# Binding the strand and helix face of a PilT-like protein

The binder covered a surface of a PilT-like protein from Candidatus Daviesbacteria where the N-terminus, strands and the end of a helix lie together. Every structure and outcome here is a model prediction, and experiments might show different effects on binding.

Target sequence: MTQYFFVDTSFFKAYTDVKDDFHTQALQTFQKLKGAKAQLVTSNFILDESFTVIRSKRGLEVAKQFKKILEQFDADLKIMRVLVTDEAAAWEYFIKDWSKLSFTDCVSFAMMKRLDIRTAVSFDNHFERAGYKLIS

Starting binder, 86 residues: MVDKEKVLKKLKKRLFPNGLEFHFKIVEEIFEEAGGKIPPEELIEKVLEKGYAKAPKYYGDKEVADVITDIVANRVEEVIEELEKE

Backbone model:
């Protein structure tokens, strides 16, 4: 059976940026997921954040590399649109007093609940705190 | 063979908290057509077939519907495995 895992910004950045402390780990994690024929899911909000963060921290050329990486993921990655109901449900998470909790994180938690996706591929401990399994 | 009442009892607990009632009704329909008992492999096959056929219209998005259908099939498989251990 196909297993579905949600991928966030921290993983995309680590995978793309050779200077990221988690770069090697992100490459190894992706190989394990590909070997297990896991289906990756992300959102248009995560991609928006990922492009912005990567370009801001590493510049245009690394952001171009991220675009190429997304194209190479192709059938292994499904990009899903955030719904108004995901945004509304995100507020329940967002009001929690968690350090550095972003609204994008909270939208991700809501989307994962709606789709019954229980595992995140991420280096962000907020996913575990929200009750999801974390693969790093 | 897996039994309708045993499967649906466990599956309801897995699907209803996430609002996946549409697919629960698909599983109910499969059991009704089969007379209340069905081979596990055939149940999984029919969940995928009926889910892919019916869920896109319900959700209004084929990609979303197919993901949910796959995930529900995984939950049915988990229920079958639990019942085999009893």
């Amino acid at each position: 059976m196909t297993q579905y895992f949600f991928v966030d910004t921290s993983f995309f950045k680590a995978y793309t940026d050779v200077k990221d402390d988690f770069h090697t780990q992100a490459l190894q994690t992706f190989q394990k997921l590909k070997g297990a024929k896991a289906q990756l899911v992300t959102s248009n909000f995560i991609l928006d954040e990922s492009f912005t963060v990567i370009r801001s921290k590493r510049g245009l050329e690394v952001a171009k590399q991220f675009k190429k990486i997304l194209e190479q993921f192709d059938a292994d990655l499904k990009i899903m649109r955030v719904l108004v109901t995901d945004e509304a449900a995100a507020w329940e998470y967002f009001i929690k007093d968690w350090s550095k909790l972003s609204f994008t994180d909270c939208v991700s938690f809501a989307m994962m609940k709606r789709l019954d996706i229980r595992t995140a591929v991420s280096f962000d401990n907020h996913f575990e705190r929200a009750g999801y399994k974390l693969i790093s | 063979m897996v039994d309708k009442e045993k499967v649906l009892k466990k599956l309801k607990k897995r699907l209803f908290p996430n609002g996946l009632e549409f697919h629960f009704k698909i599983v109910e329909e499969i059991f009704e057509e089969a007379g209340g008992k069905i081979p596990p492999e055939e149940l999984i096959e029919k969940v995928l077939e009926k889910g892919y056929a019916k869920a896109p219209k319900y959700y209004g998005d084929k990609e979303v519907a197919d993901v949910i259908t796959d995930i529900v099939a995984n939950r049915v498989e988990e229920v079958i495995e639990e019942l085999e251990k009893e």

On the target, Y4, K78, M80 and L115 offered packing surface, flanked by M1 and T2 at the N-terminus and by the charged loop residues D116 and R118. The binder laid helix 4 across this face, with further contacts from helix 1, the following loop and helix 3. Each design was made from, and compared with, the best so far, called the parent sequence.

## The flanks of helix 4 and the end of helix 1

The first design combined E63→M and E78→S, and the modelled interaction became much weaker. Binder E63 had only grazed target K78 and M80, whereas binder E78 had formed a salt bridge with target R118. Serine is short and uncharged, so losing that bridge may explain why no reliable pose emerged.

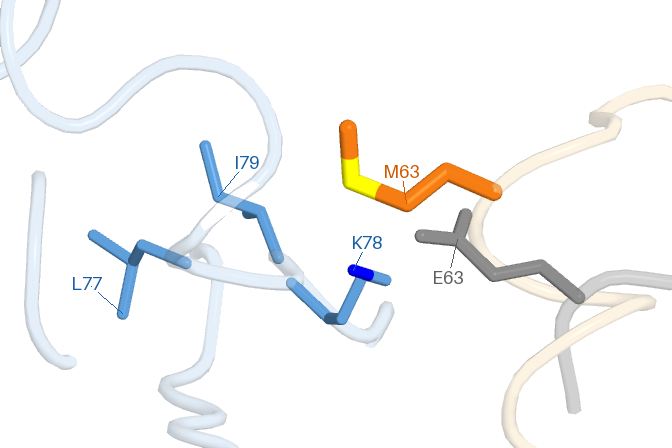
Binder E63→M near target L77, K78 and I79, with the old side chain gray, the new one orange and target residues blue. Each close-up shows one of several predicted models, with close polar atoms joined by dashes; some don't hold up in repeat predictions, and the text doesn't count them.

E77→I with E78→Q also weakened the modelled interaction greatly. Binder E77 had hardly reached target M1. Glutamine preserved the length of binder E78 but not its charge, and the binding pose was again uncertain, hinting that target R118 needed an acidic partner.

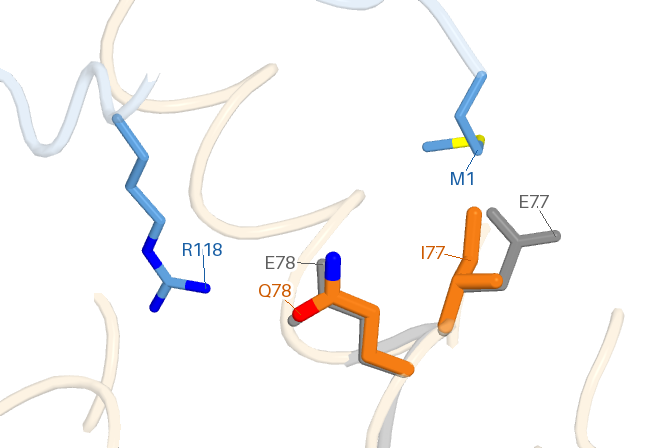
Binder E77→I and E78→Q, laid onto the parent's pose, with target M1 and R118.

With N18→D and Y58→D, the modelled interaction was weaker. Binder N18 had hydrogen-bonded to target D116 and the backbone of K113, while binder Y58 had no consistent contact. Aspartate lacks the amide's hydrogen-bond donor and could repel D116, though the pose was too uncertain to check this.

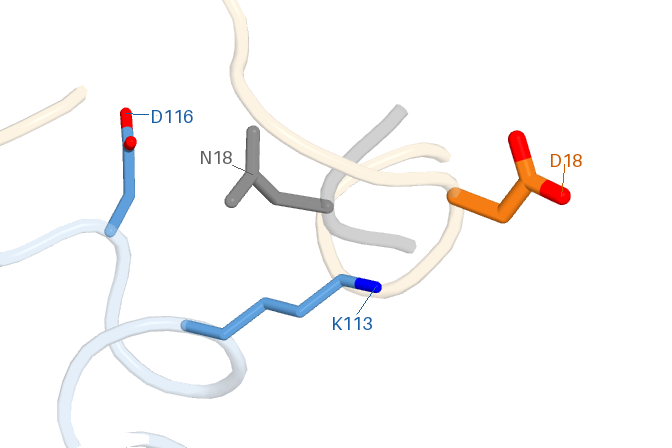
Binder N18→D beside target K113 and D116.

## The hydrophobic patch and its polar rim

L20→F and V64→L together made the modelled interaction much stronger. Binder L20 had packed against target D116, and the broader phenylalanine ring reached L115 as well. Binder L64 rested on target M80 as valine had, while binder I71 lost contact with D116. Better coverage of nonpolar surface was a plausible cause, but neither substitution was tested alone. This design became the parent sequence.

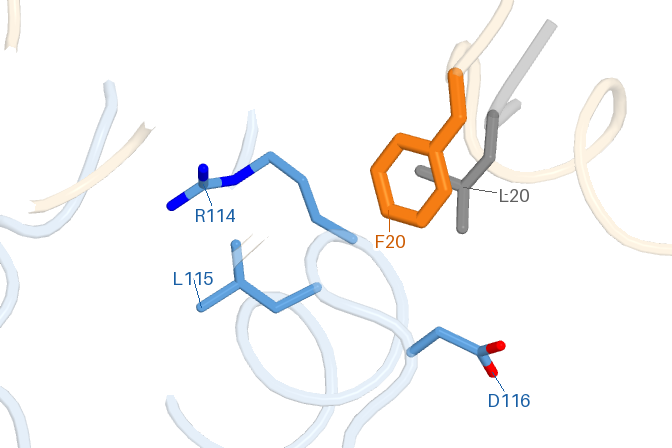
Binder L20→F with target R114, L115 and D116.

A much weaker modelled interaction followed L48→M and E78→I. Binder L48 had only brushed target M1, and isoleucine at binder position 78 could not form the salt bridge to target R118. No dependable pose was found.

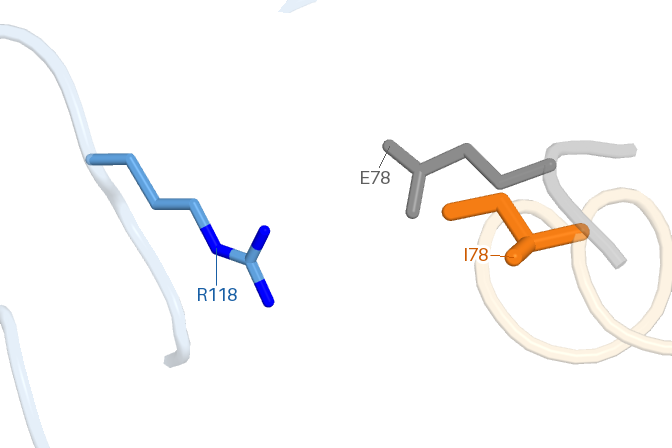
Binder E78→I beside target R118.

Pairing E63→A with L64→N weakened the modelled interaction. Alanine gave up the packing of binder E63 on target K78 and only skimmed M80. Binder N64 still met M80 and added a hydrogen bond to target R114, but the bridge from binder E78 to target R118 disappeared. The new bond apparently did not repay those losses and the cost of putting an amide against methionine.

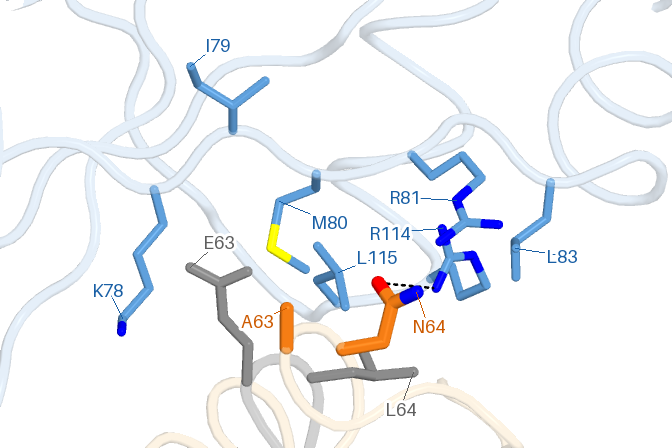
Binder L64→N and E63→A near target K78, M80, R114 and L115.

The modelled interaction also weakened with A73→T and N74→D. Binder D74 kept the asparagine's hydrogen bond to the backbone of target T2 and packed on M1 and T2. However, binder position 73 lost its faint contact with M1, and binder I44 lost its packing there. Looser coverage of M1, or the added charge, may have been responsible.

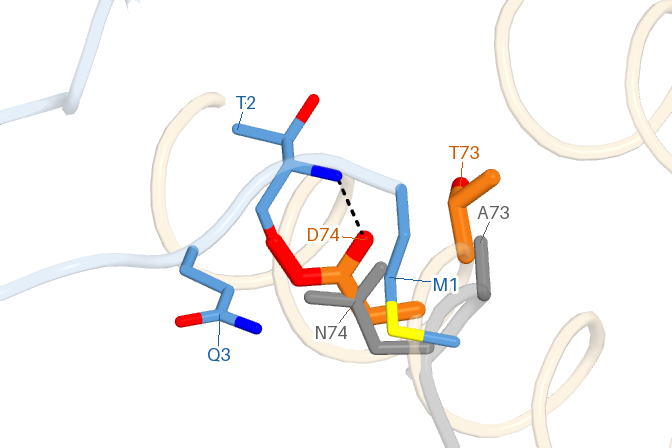
Binder N74→D and A73→T with target M1, T2 and Q3.

D70→N plus R75→Y left the modelled interaction far weaker, with no trustworthy pose. Binder D70 had packed on and hydrogen-bonded to target Y4, and a neutral amide is usually a poorer acceptor than a carboxylate. Binder R75 had held target D116 through a salt bridge and a backbone hydrogen bond. Tyrosine could not supply that charge pairing.

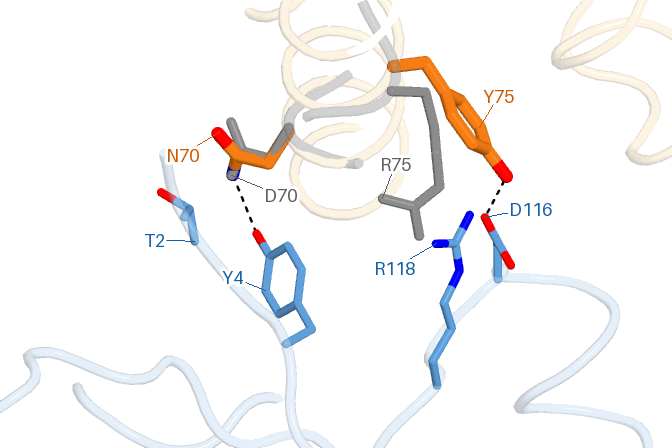
Binder D70→N and R75→Y with target T2, Y4, D116 and R118.

For E63→S and R75→I, the modelled interaction was again much weaker. Binder S63 made only marginal contact with target K78 and M80, as did binder I75 with target D116 and R118. Binder N18 and F20 also stopped packing on D116, although N18 gained a hydrogen bond to the target R114 backbone and binder D70 reached target T2. The arginine's bonds to D116 had probably outweighed any repulsion from R118.

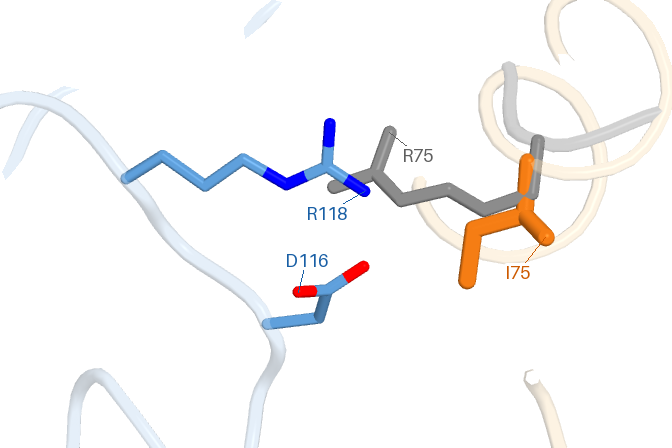
Binder R75→I beside target D116 and R118.

R14→Q with L64→I gave a weaker modelled interaction. Binder Q14 replaced a like-charge encounter with target R118 by a hydrogen bond, and binder I64 still packed on target M80. These contacts looked favorable or neutral and did not explain the result.

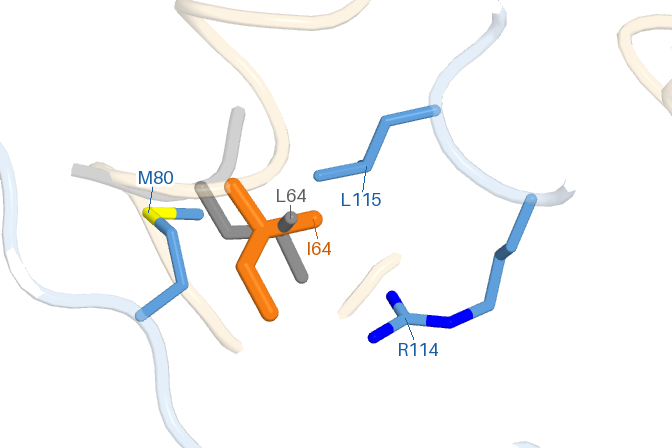
Binder L64→I near target M80, R114 and L115.

The next design carried L64→V and I71→T, and the modelled interaction grew stronger. Binder I71 had packed on target Y4, whereas threonine packed on D116 and hydrogen-bonded to the L115 backbone. Its hydroxyl may have suited this boundary between nonpolar surface and exposed backbone, though its effect was not isolated. The restored binder V64 stayed on target M80. Elsewhere, binder V67 gained target L115 and binder A73 packed on target M1, while binder F20 left L115 and binder R75 lost its backbone bond to D116. This became the parent sequence, with F20 retained.

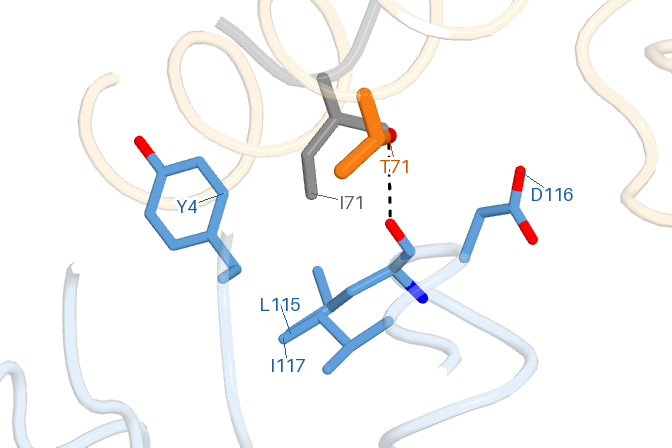
Binder I71→T with target Y4, L115, D116 and I117.

## The target's N-terminus and charged loop

N74→Q and E78→I sharply weakened the modelled interaction and left the pose unresolved. Binder N74 had packed on target M1 and hydrogen-bonded to the T2 backbone, and a longer amide may have overshot that partner. Isoleucine also removed the charge facing target R118, so either substitution could have been responsible.

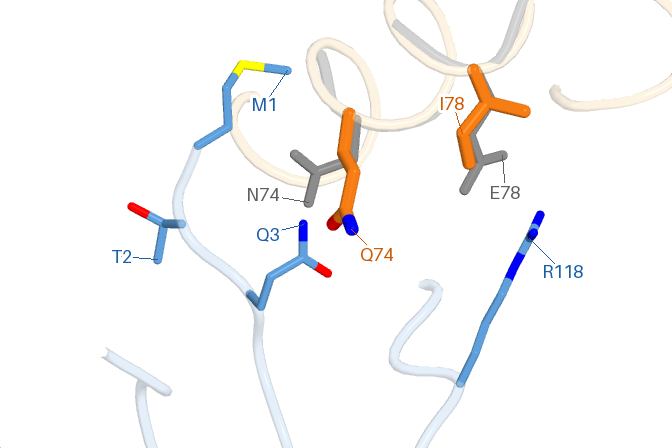
Binder N74→Q and E78→I, laid onto the parent's pose, with target M1, T2, Q3 and R118.

Combining D70→E with R75→Y produced a far weaker modelled interaction. Binder D70 had fitted against target T2 and Y4, hydrogen-bonding to the latter, and glutamate kept its charge but changed its reach. With no credible pose, that change could not be separated from the loss of the bridge between binder R75 and target D116.

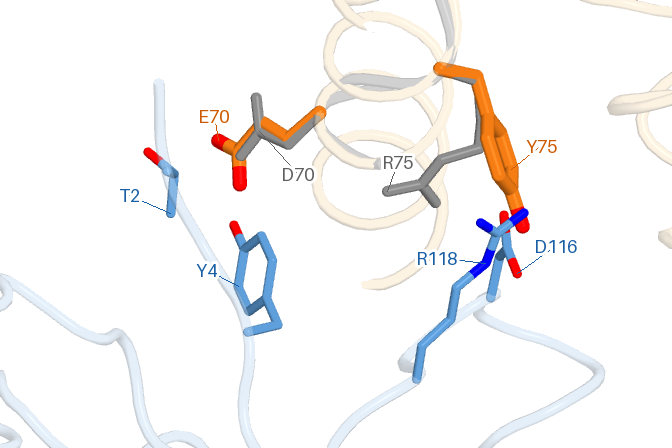
Binder R75→Y and D70→E, laid onto the parent's pose, with target T2, Y4, D116 and R118.

The modelled interaction became much weaker with A73→L and N74→E. Binder A73 and N74 had both packed on target M1, with N74 also bonded to the T2 backbone. Both replacements were larger and may have crowded the target's N-terminus, but no reliable pose was available to show it.

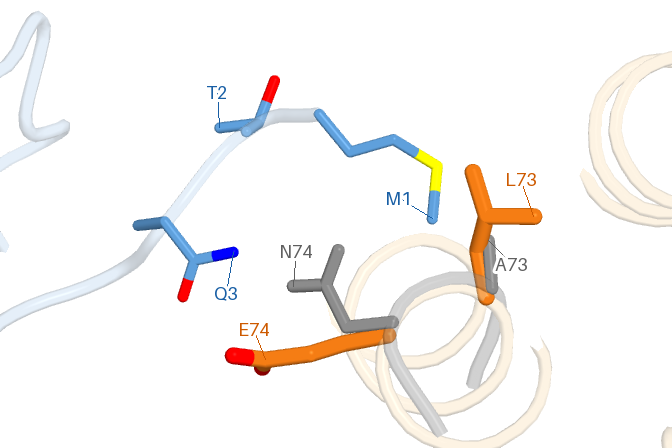
Binder N74→E and A73→L, laid onto the parent's pose, with target M1, T2 and Q3.

## The surface around target Y4 and M80

E63→K and A73→K weakened the modelled interaction greatly. Binder E63 had packed on target M80, whereas lysine lay against target K78 and formed a salt bridge and a backbone hydrogen bond with target D74. Binder K73 scarcely met target M1. The pose shifted, and despite new packing elsewhere, binder N18 lost its hold on target K113 and D116. The new bridge seemed to come at the expense of the established fit.

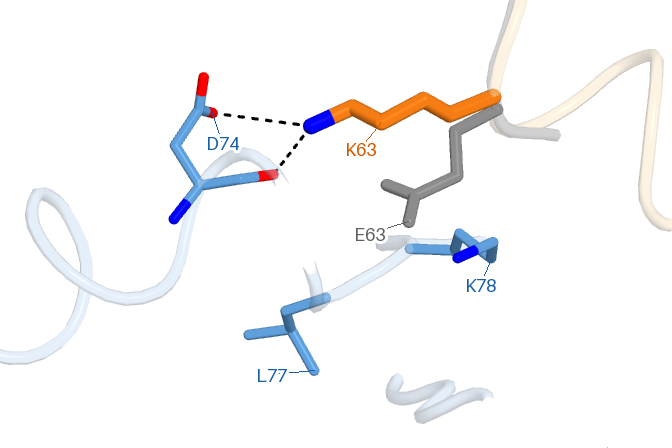
Binder E63→K with target D74, L77 and K78, the old binder laid onto the new pose.

After V67→A and D70→G, the modelled interaction was far weaker and no pose was convincing. Binder V67 had nestled among target Y4, K78, M80 and L115, a space that alanine would fill poorly. Glycine removed the side chain that bonded to Y4 and may also have destabilized helix 4.

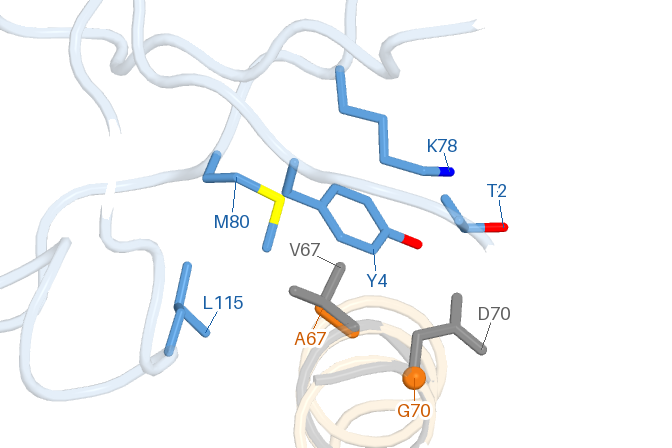
Binder V67→A and D70→G, laid onto the parent's pose, with target T2, Y4, K78, M80 and L115.

P17→E with V64→M made the modelled interaction much weaker. Binder position 17 still only grazed target K113, and binder M64 still packed on target M80. Binder F20 even regained target L115, and binder R14 no longer sat close to target R118. The contacts offered no explanation for so large a loss.

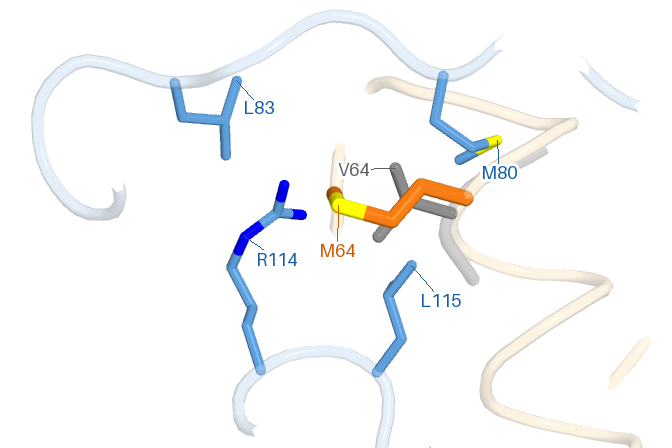
Binder V64→M near target M80, L83, R114 and L115.

A much weaker modelled interaction also resulted from K9→E and V67→F. Binder position 9 had no steady target contact before or after. Binder F67 kept target Y4 and L115 and reached V41 and I117, but left K78 and M80. Binder R75 regained its backbone bond to target D116, yet binder I68 and T71 lost their contacts with L115, and A73 its packing on target M1. The ring probably displaced its neighbors.

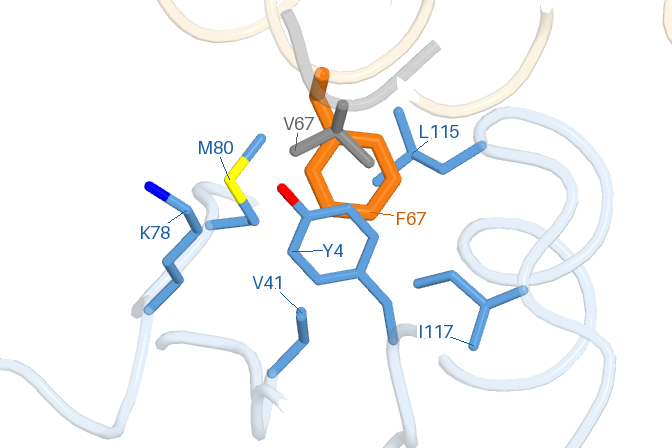
Binder V67→F among target Y4, V41, K78, M80, L115 and I117.

With E63→L and V67→M, the modelled interaction weakened greatly. Binder L63 added target K78 to its packing on M80, but binder M67 retained only target Y4 and M80. Binder T71 lost its bond to the target L115 backbone, although binder R75 recovered its own to D116. As with phenylalanine, a larger side chain at position 67 appeared to disturb the fit around L115.

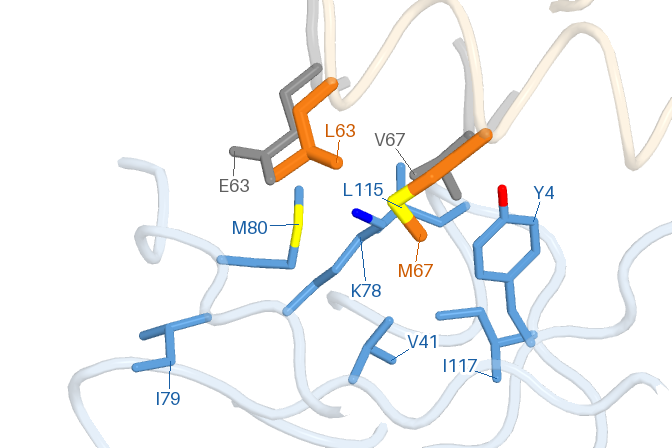
Binder V67→M and E63→L near target Y4, K78, M80 and L115.

## What the target wants from a binder

The best design was the one made by L64→V and I71→T. It differed from the start only by L20→F and I71→T, and its modelled interaction was much stronger, with a confidently predicted interface.

Final binder: MVDKEKVLKKLKKRLFPNGFEFHFKIVEEIFEEAGGKIPPEELIEKVLEKGYAKAPKYYGDKEVADVITDTVANRVEEVIEELEKE

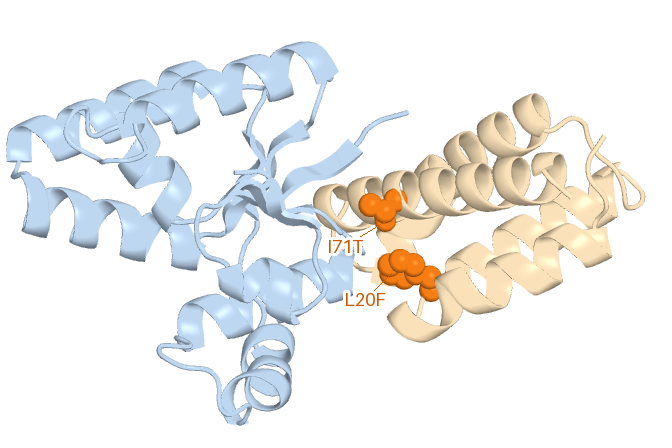
The final complex, with the target pale blue, the binder pale orange and the side chains that differ from the start as orange spheres.

Since substitutions came in pairs, preferences at single positions remained inferences. At the center, the predictions favored compact hydrophobic side chains: binder V67 among target Y4, K78, M80 and L115, binder V64 on M80 (where leucine also served), and binder I68 on L115. Beside them, they favored an aromatic ring at binder position 20, which finally lay against target R114 and D116, and a small hydroxyl side chain at 71 for the L115 backbone.

Around the rim, the predictions favored complementary charges, with binder R75 facing target D116 and binder E78 facing target R118. They also favored short polar side chains: binder D70 for target Y4, binder N74 for the target T2 backbone, and binder N18 for the target K113 backbone.

The changes to avoid, by these predictions, were removing either salt bridge, enlarging or shrinking binder V67, putting an acid at binder position 18 or 74, and adding bulk at binder A73 beside target M1. No design that replaced binder E63 improved on its parent. An added hydrogen bond or salt bridge was not enough by itself, since several designs gained one and still had a weaker modelled interaction.